Interviewer: The target is a HIT domain-containing protein: MEDCIFCKIIAGEIPSTKVYEDDDVVAFLDITQTTKGHTLVVPKKHYRNILAMTGEESAELFSKVPQIASKLVDKLHAKGMNILQNNEEIAGQTVFHTHIHLIPRYDENDGFIAKFTAHDYDLAEIAKQING

The starting design is a 79-residue minibinder: GLSEKEKAEERREFLKVLKNYLEQAKKKGKMEKFVEKMLKVVNELLKKDEVDDKAMEEIKKKHPKEYKILMLYYKQYLQ

Co-folded model of the target and the binder:
């Protein structure tokens, strides 16, 4: 059985600062606060990540996101929001229980940086490999 | 790749973040026994000159339950 901090938070064994809860989902503030109001939206069922979920299970989780995200933007006077969900260690996942990061944005120096680097891949070859 | 010194510094920064969070939880009065136990361990580690592997192993031996939870928090912090 996997030791999971989010399962312990859901069970009430570890404190959290909750901002939303229903029968299927809980949302609470991340302890790092990468930006002010950085929130985790977490299914109460334990899935490793989105790659271990069905379309229906994913839709249930993501159906809660717009309301929570909009409330954060409104109440915290954010100018925008990054939403990310990491799958596997190479993509930055360190807790293997599905969670969605809601990262309110205020300015370029608020604490979150997203960087994309261009590469010279053959797009037709990639598409063939995927669609093949 | 982090050096031993960089790893110890990362641990110290994590412990400062966790301490601040636990002290906020203490003010709310919820789960007081859990919070007090965790703060004791966090403060013990922060008193050390370096939070190196030796320091972590000492806490693991002295406070195995708290150490386990501490490492779960650390996983959350690292993302």
């Amino acid at each position: 059985m996997e030791d999971c901090i989010f399962c312990k938070i859901i069970a009430g064994e570890i404190p959290s600062t909750k901002v939303y809860e229903d029968d299927d989902v809980v949302a609470f503030l991340d302890i790092t606060q990468t930006t002010k109001g950085h929130t985790l939206v977490v299914p109460k069922k334990h899935y490793r990540n989105i790659l271990a979920m069905t379309g229906e299970e994913s839709a249930e989780l993501f159906s809660k996101v717009p309301q929570i995200a909009s409330k954060l933007v409104d109440k915290l006077h954010a100018k925008g929001m990054n939403i990310l969900q990491n799958n596997e260690e190479i993509a930055g996942q360190t807790v293997f229980h599905t969670h969605i990061h809601l990262i309110p944005r205020y300015d370029e120096n608020d604490g979150f940086i997203a960087k994309f680097t261009a590469h010279d891949y053959d797009l037709a070859e990639i598409a063939k490999q995927i669609n093949g | 790749g982090l050096s031993e010194k960089e790893k110890a510094e990362e641990r110290r920064e994590f412990l400062k973040v966790l301490k601040n969070y636990l002290e906020q939880a203490k003010k709310k009065g919820k789960m007081e026994k859990f919070v007090e136990k965790m703060l004791k361990v966090v403060n013990e580690l922060l008193k050390k000159d370096e939070v190196d592997d030796k320091a972590m192993e000492e806490i693991k031996k002295k406070h195995p339950k708290e150490y386990k939870i501490l490492m779960l928090y650390y996983k959350q912090y690292l993302q």

Designer: The structures here are computed rather than measured, so every effect on binding is a prediction.

Interviewer: What happens with K28M, I69Y and Y77H in the binder?

Designer: Together they are predicted to weaken binding. On the binder's helix 4, Y69 reaches target K8 and I14, where isoleucine only grazed I14. However, H77 largely loses the tyrosine's contact with target T32, and M28 on helix 1 gives up a faint touch on target T17. Binder Y21 also loses its hydrogen bond to the target's S16 backbone. These losses may outweigh the gain, and the starting design remains the current lead.

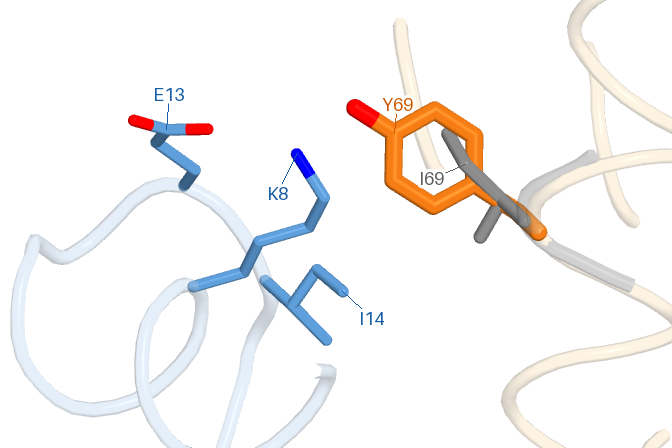
I69Y beside target K8, E13 and I14, with the old side chain gray, the new one orange and target residues blue. Here and below, any dashes link polar atoms that lie close in one sampled model; some don't hold up in repeat predictions, and the text doesn't count them.

Interviewer: What about M31A and F34M?

Designer: This variant is predicted to bind more weakly. M31, in the loop after helix 1, lies across target E13, I14 and P15, whereas alanine hardly reaches P15. On helix 2, M34 keeps the phenylalanine's contacts with target I14 and P15. The lost loop packing is a plausible cause, though binder Q79 also slips off target H101.

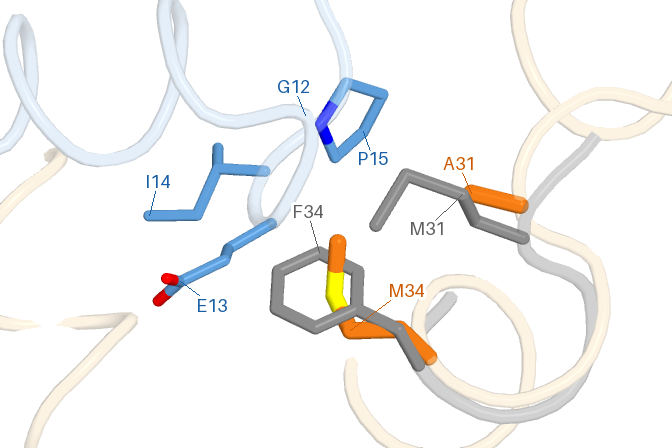
F34M and M31A near target G12, E13, I14 and P15.

Interviewer: And M31K with L78Y?

Designer: The pair is predicted to be harmful. K31 hydrogen-bonds to the target's G12 backbone and still meets E13 and P15, but loses methionine's contact with target I14. Position 78 only skims target T94 with either side chain. Perhaps the new bond cannot repay the cost of putting a charge beside a nonpolar patch.

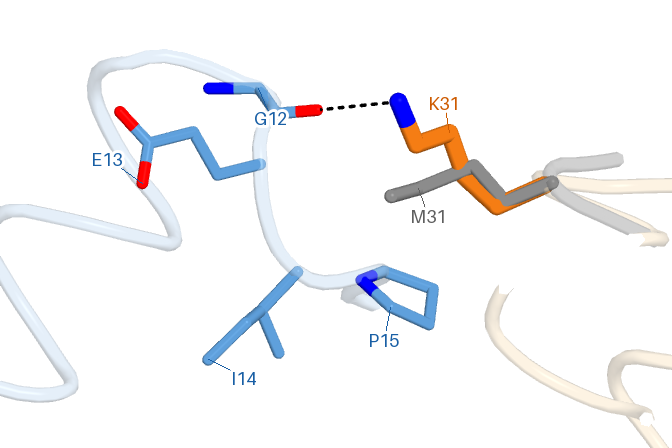
M31K alongside target G12, E13, I14 and P15.

Interviewer: How do K68H, K75T and Q79Y fare?

Designer: They are predicted to weaken binding. H68 replaces a salt bridge to target D3 with a hydrogen bond. At the binder's tip, glutamine bonds to target H99 and rests against H99 and H101, while tyrosine makes only glancing contacts. Either loss could matter. Position 75 keeps its hydrogen bond to target T94, which comes from the binder's backbone.

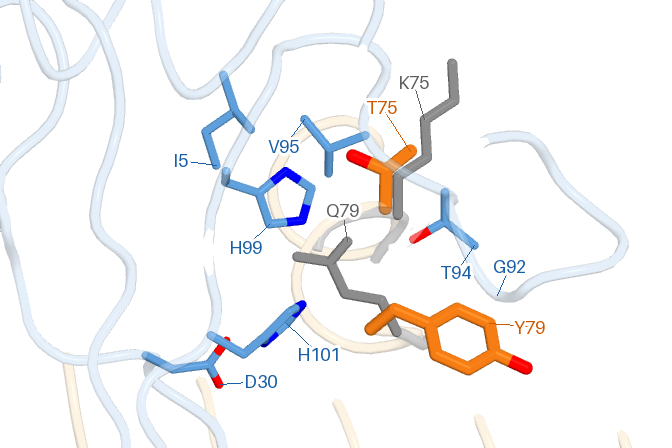
Q79Y and K75T among target D30, T94, H99 and H101.

Interviewer: What do Y21F and Q76M do?

Designer: They are predicted to strengthen binding, and this variant becomes the current lead. Without the hydroxyl, F21 on helix 1 loses its hydrogen bonds to the target backbone at P15 and S16, yet stays against P15 and I31. On helix 4, glutamine touched target F6 and I31, while methionine settles among I5, F6 and F28. Binder V17 gains contact with target I31, and binder K68 a salt bridge to target E2. A flexible, nonpolar side chain probably suits the oily patch facing position 76, but neither mutation is tested alone.

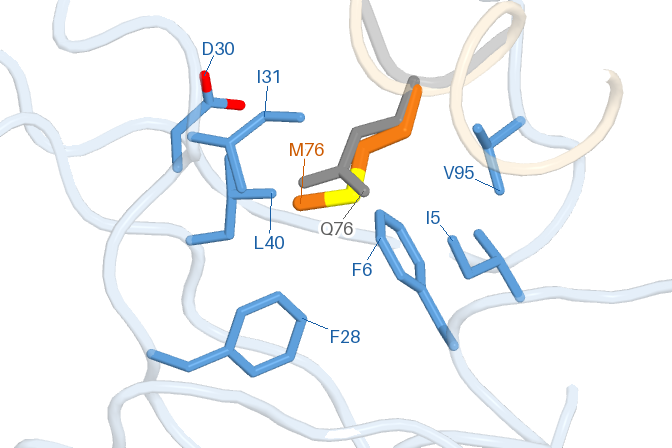
Q76M with target I5, F6, F28 and I31.

Interviewer: What comes of K30Q and M31N?

Designer: This variant is predicted to bind more tightly, so both loop mutations carry forward. Q30 leans on target P15, where lysine had no lasting contact. N31 keeps methionine's contacts with target I14 and P15 and adds hydrogen bonds to the G12 and E13 backbone. Its short, neutral amide seems well matched to that exposed backbone, although Q30 may share the credit. The gain comes despite binder I69 and Y73 losing their packing against target I14.

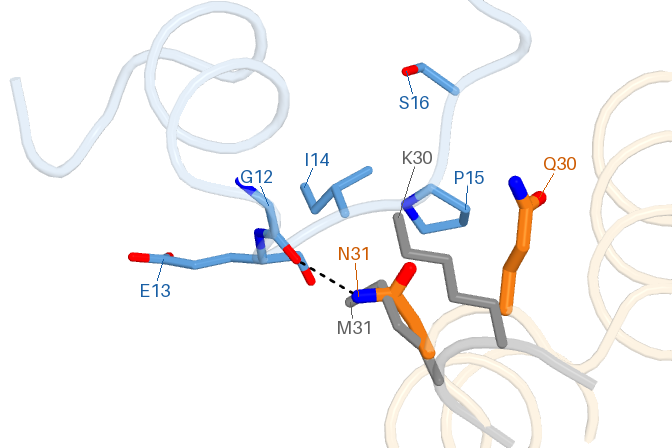
M31N and K30Q along target G12 through S16.

Interviewer: How about Q30H and L72Y?

Designer: They are predicted to be very harmful. H30 lets go of target P15. On helix 4, leucine touched target D3 and I5, while Y72 keeps only I5. The ring may be too bulky there, or the loop contact may be the greater loss. New contacts elsewhere, including binder Y73 with target I14 and P15, do not compensate.

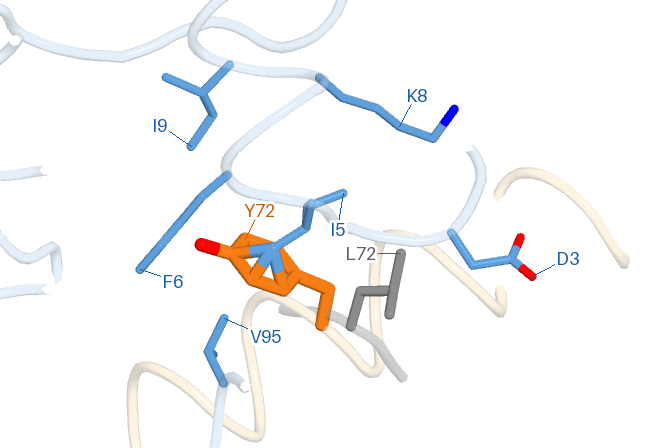
L72Y near target D3, I5 and K8.

Interviewer: What follows from A25I, Y73N and M76L?

Designer: Binding is predicted to weaken, and the mutated residues' contacts do not show why. Position 25 still meets target P15, position 73 still meets target I5, and L76 extends from target F6 to I5, L40 and V95. The cost may be indirect, since binder N31 loses its bond to target G12 and binder I69 leaves target K8.

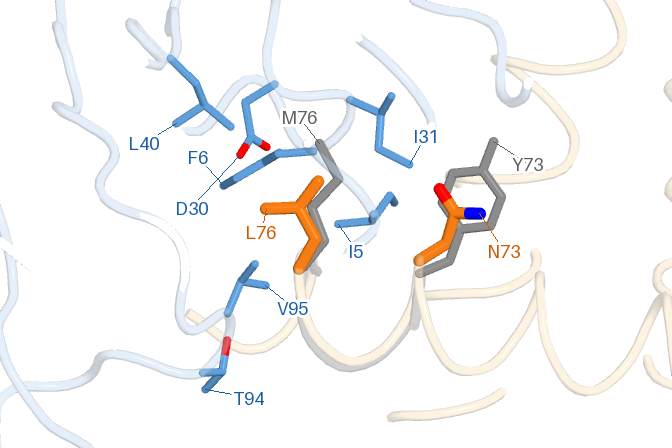
M76L and Y73N among target I5, F6, L40 and V95.

Interviewer: And Q30P, N31L and M76R?

Designer: That variant is predicted to bind far more weakly. P30 loses target P15. L31 covers target E13, I14 and P15, but its side chain cannot make asparagine's hydrogen bonds. R76 bonds to the target's L29 backbone, yet brings a charge against its F6 and F28 rings. The likely trouble is a poor polarity match at both sites.

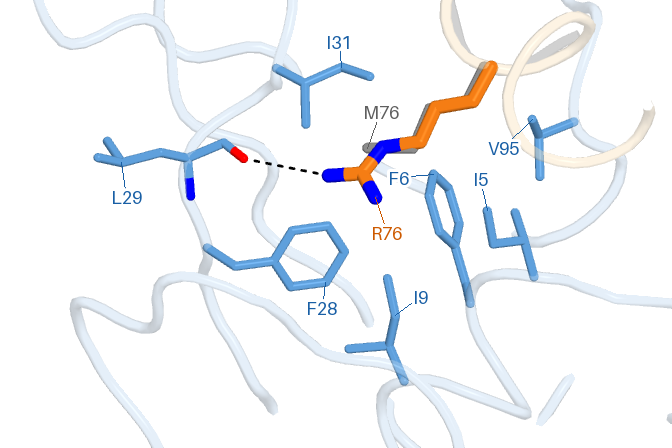
M76R beside target F6, F28 and L29.

Interviewer: What is the effect of F34L, K60R and Y73F?

Designer: They are predicted to be helpful, and this becomes the current lead. F73 contacts both I5 and I14 of the target, where tyrosine met only I5, so shedding the hydroxyl may let the ring sit better. L34 keeps target I14 but gives up P15. Position 60, on helix 3, makes no stable target contact either way. Y73F is the most suggestive change, but it is not isolated.

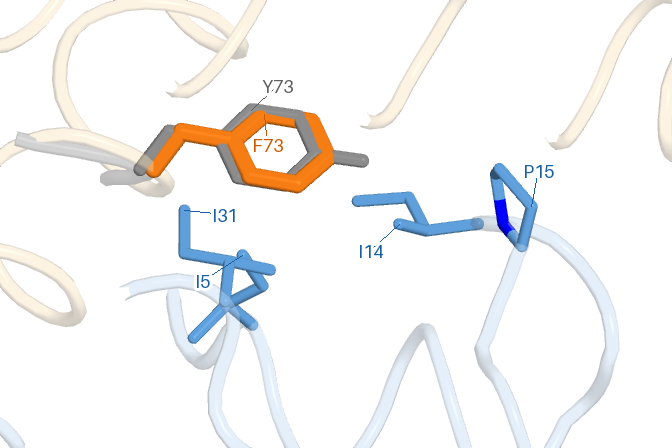
Y73F with target I5, I14, P15 and I31.

Interviewer: What about A25M and F73V?

Designer: These are predicted to weaken binding. Position 25 rests on target P15 as before, but valine loses target I14 and only brushes I5 and I31. It is probably too short to span the surface that phenylalanine covers.

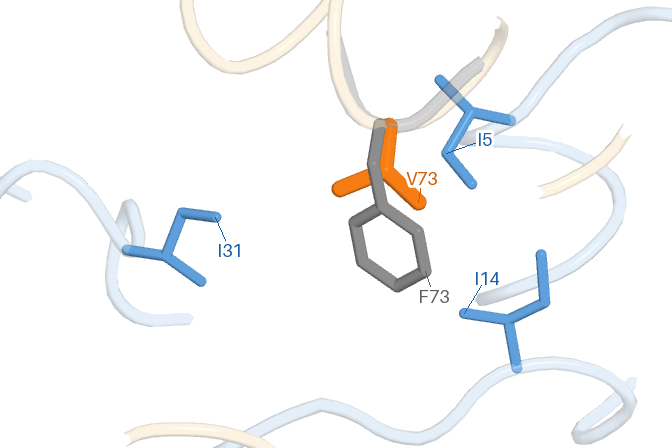
F73V near target I5, I14 and I31.

Interviewer: How do D49G, A55V and Y77F compare?

Designer: They are predicted to be harmless, with no clear gain, so the current lead stands. Loop position 49 and helix 3 position 55 do not engage the target before or after. F77 loosens the tyrosine's contact with target T32, apparently at little cost.

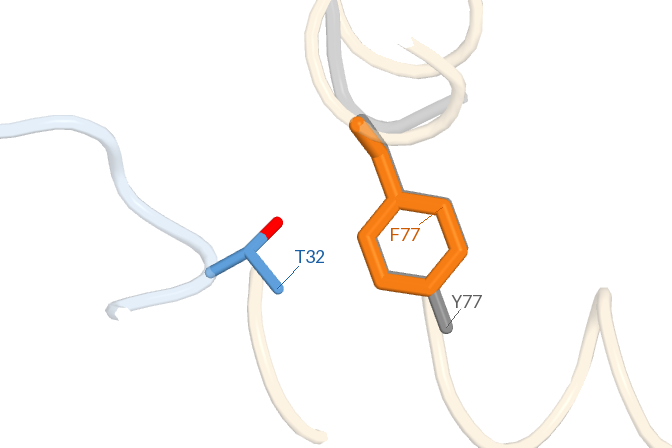
Y77F beside target T32.

Interviewer: What happens with L72A, K75P and Y77L?

Designer: They are predicted to weaken binding greatly. A72 keeps target I5 but no longer reaches K8. P75 retains the backbone bond to target T94 and nestles against it, and L77 touches target I31 as well as T32. Despite those additions, the smaller residue at 72 may leave a gap, and proline may strain helix 4.

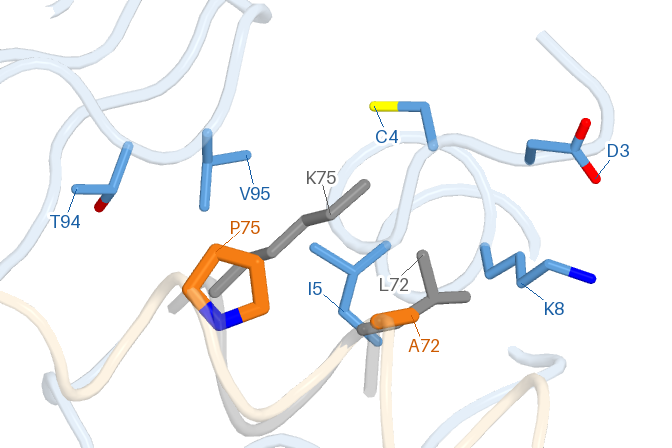
L72A and K75P near target I5, K8 and T94.

Interviewer: And Q30R, I69M and L72V?

Designer: This set is predicted to be very harmful. R30 keeps the bond that glutamine makes to the target's S16 backbone in the current lead, but loses target P15. M69 sits more fully against target I14, while V72, like alanine, loses target K8. That repeated loss suggests leucine's reach matters, though the loop mutation could contribute.

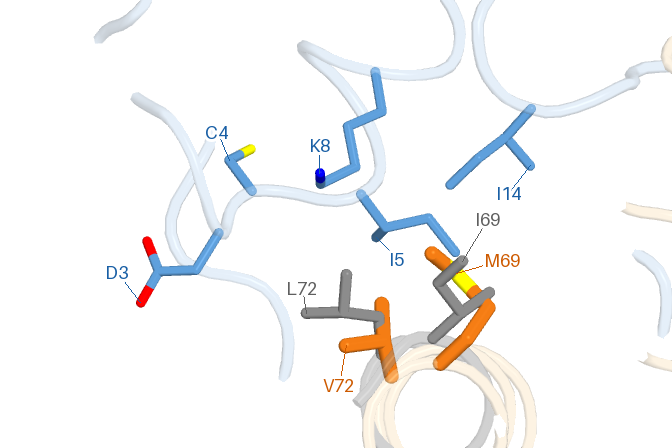
L72V and I69M with target I5, K8 and I14.

Interviewer: What do D49G and D52T do?

Designer: They are predicted to leave binding about the same, and are not carried forward. Neither loop position holds a target contact with its old or new residue, which probably explains why removing these charges matters little.

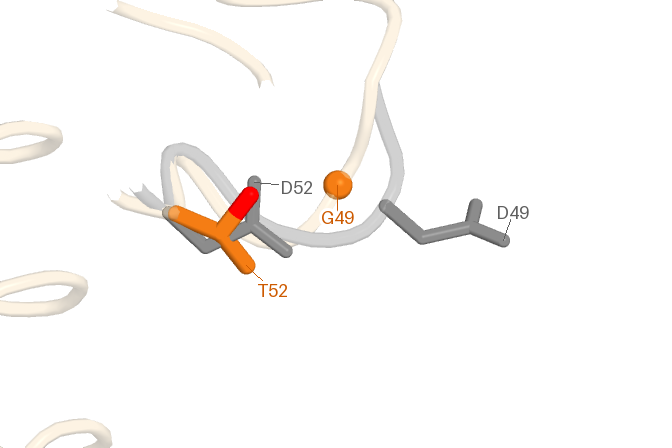
D49G and D52T, with no target residue close enough to draw.

Interviewer: How do F21H and L34V fare?

Designer: The variant is predicted to bind more weakly. H21 keeps target I31 but trades packing against P15 for a hydrogen bond to its backbone. The shorter V34 leaves target I14 and scarcely reaches E13, although binder V35 picks up target P15. Nonpolar coverage here seems worth more than the added bond.

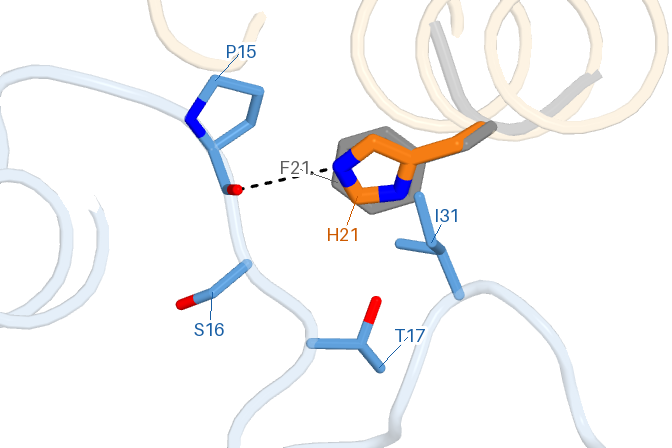
F21H beside target P15, S16, T17 and I31.

Interviewer: What about E32P with Y77F?

Designer: The pair is predicted to be harmless, and the current lead stays. Position 32, at the start of helix 2, has no persistent target contact either way, and helix starts often tolerate proline. F77 eases away from target T32, while binder L78 gains contact with target T94.

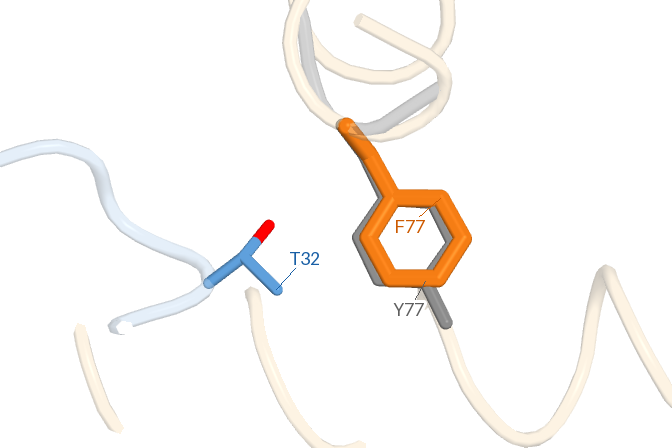
Y77F and target T32.

Interviewer: And R12K with Y77F?

Designer: Predicted binding is essentially unchanged, so neither is kept. Position 12 on helix 1 stays out of the interface, and F77 again only grazes target T32. Similar results with different partner mutations suggest that this hydroxyl is dispensable.

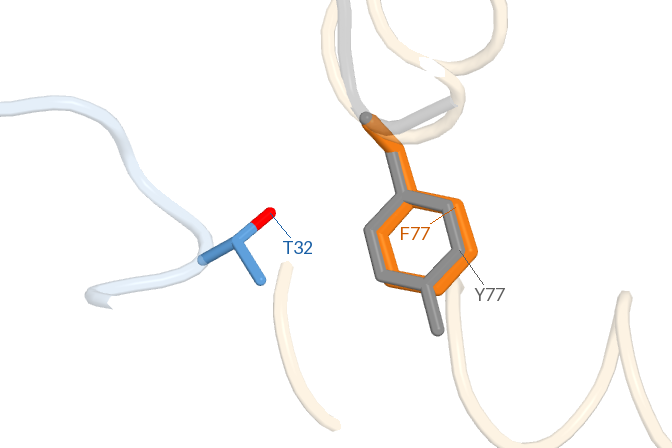
Y77F next to target T32.

Interviewer: Which design comes out best overall?

Designer: The one carrying Y21F, K30Q, M31N, F34L, K60R, Y73F and Q76M. It is predicted to bind far more tightly than the start, with a confidently modelled interface.

Its sequence is: GLSEKEKAEERREFLKVLKNFLEQAKKKGQNEKLVEKMLKVVNELLKKDEVDDKAMEEIRKKHPKEYKILMLFYKMYLQ

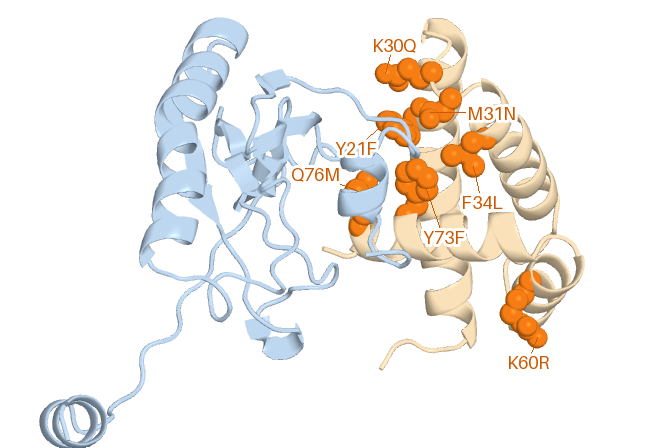
The final complex, with the target pale blue, the binder pale orange and side chains that differ from the start as orange spheres.

Interviewer: What does this target want from a binder?

Designer: The predictions favor nonpolar coverage of target I5, F6, I14, P15 and I31. On the binder's helix 4, that means leucine at 72, phenylalanine at 73 and flexible methionine at 76, supported by V17, F21, A25 and L34 from the first two helices. In the loop, they favor neutral amides at 30 and 31, which rest against target P15 while bonding to the nearby backbone. Around the rim, binder K68 pairs with target D3, binder K28 bonds to target T17, and binder Q79 bonds to target D30 and T32. The binder's backbone at 75 and 79 holds target T94.

Because the mutations come in groups, individual warnings remain inferences. Still, every variant replacing binder L72 or Q30 is predicted to bind far more weakly. The predictions also favor avoiding small side chains at 73, valine at 34, charge at 31 or 76, and proline within helix 4. Binder positions 12, 32, 49, 52 and 55 appear to tolerate the substitutions tried, but offer no predicted gain.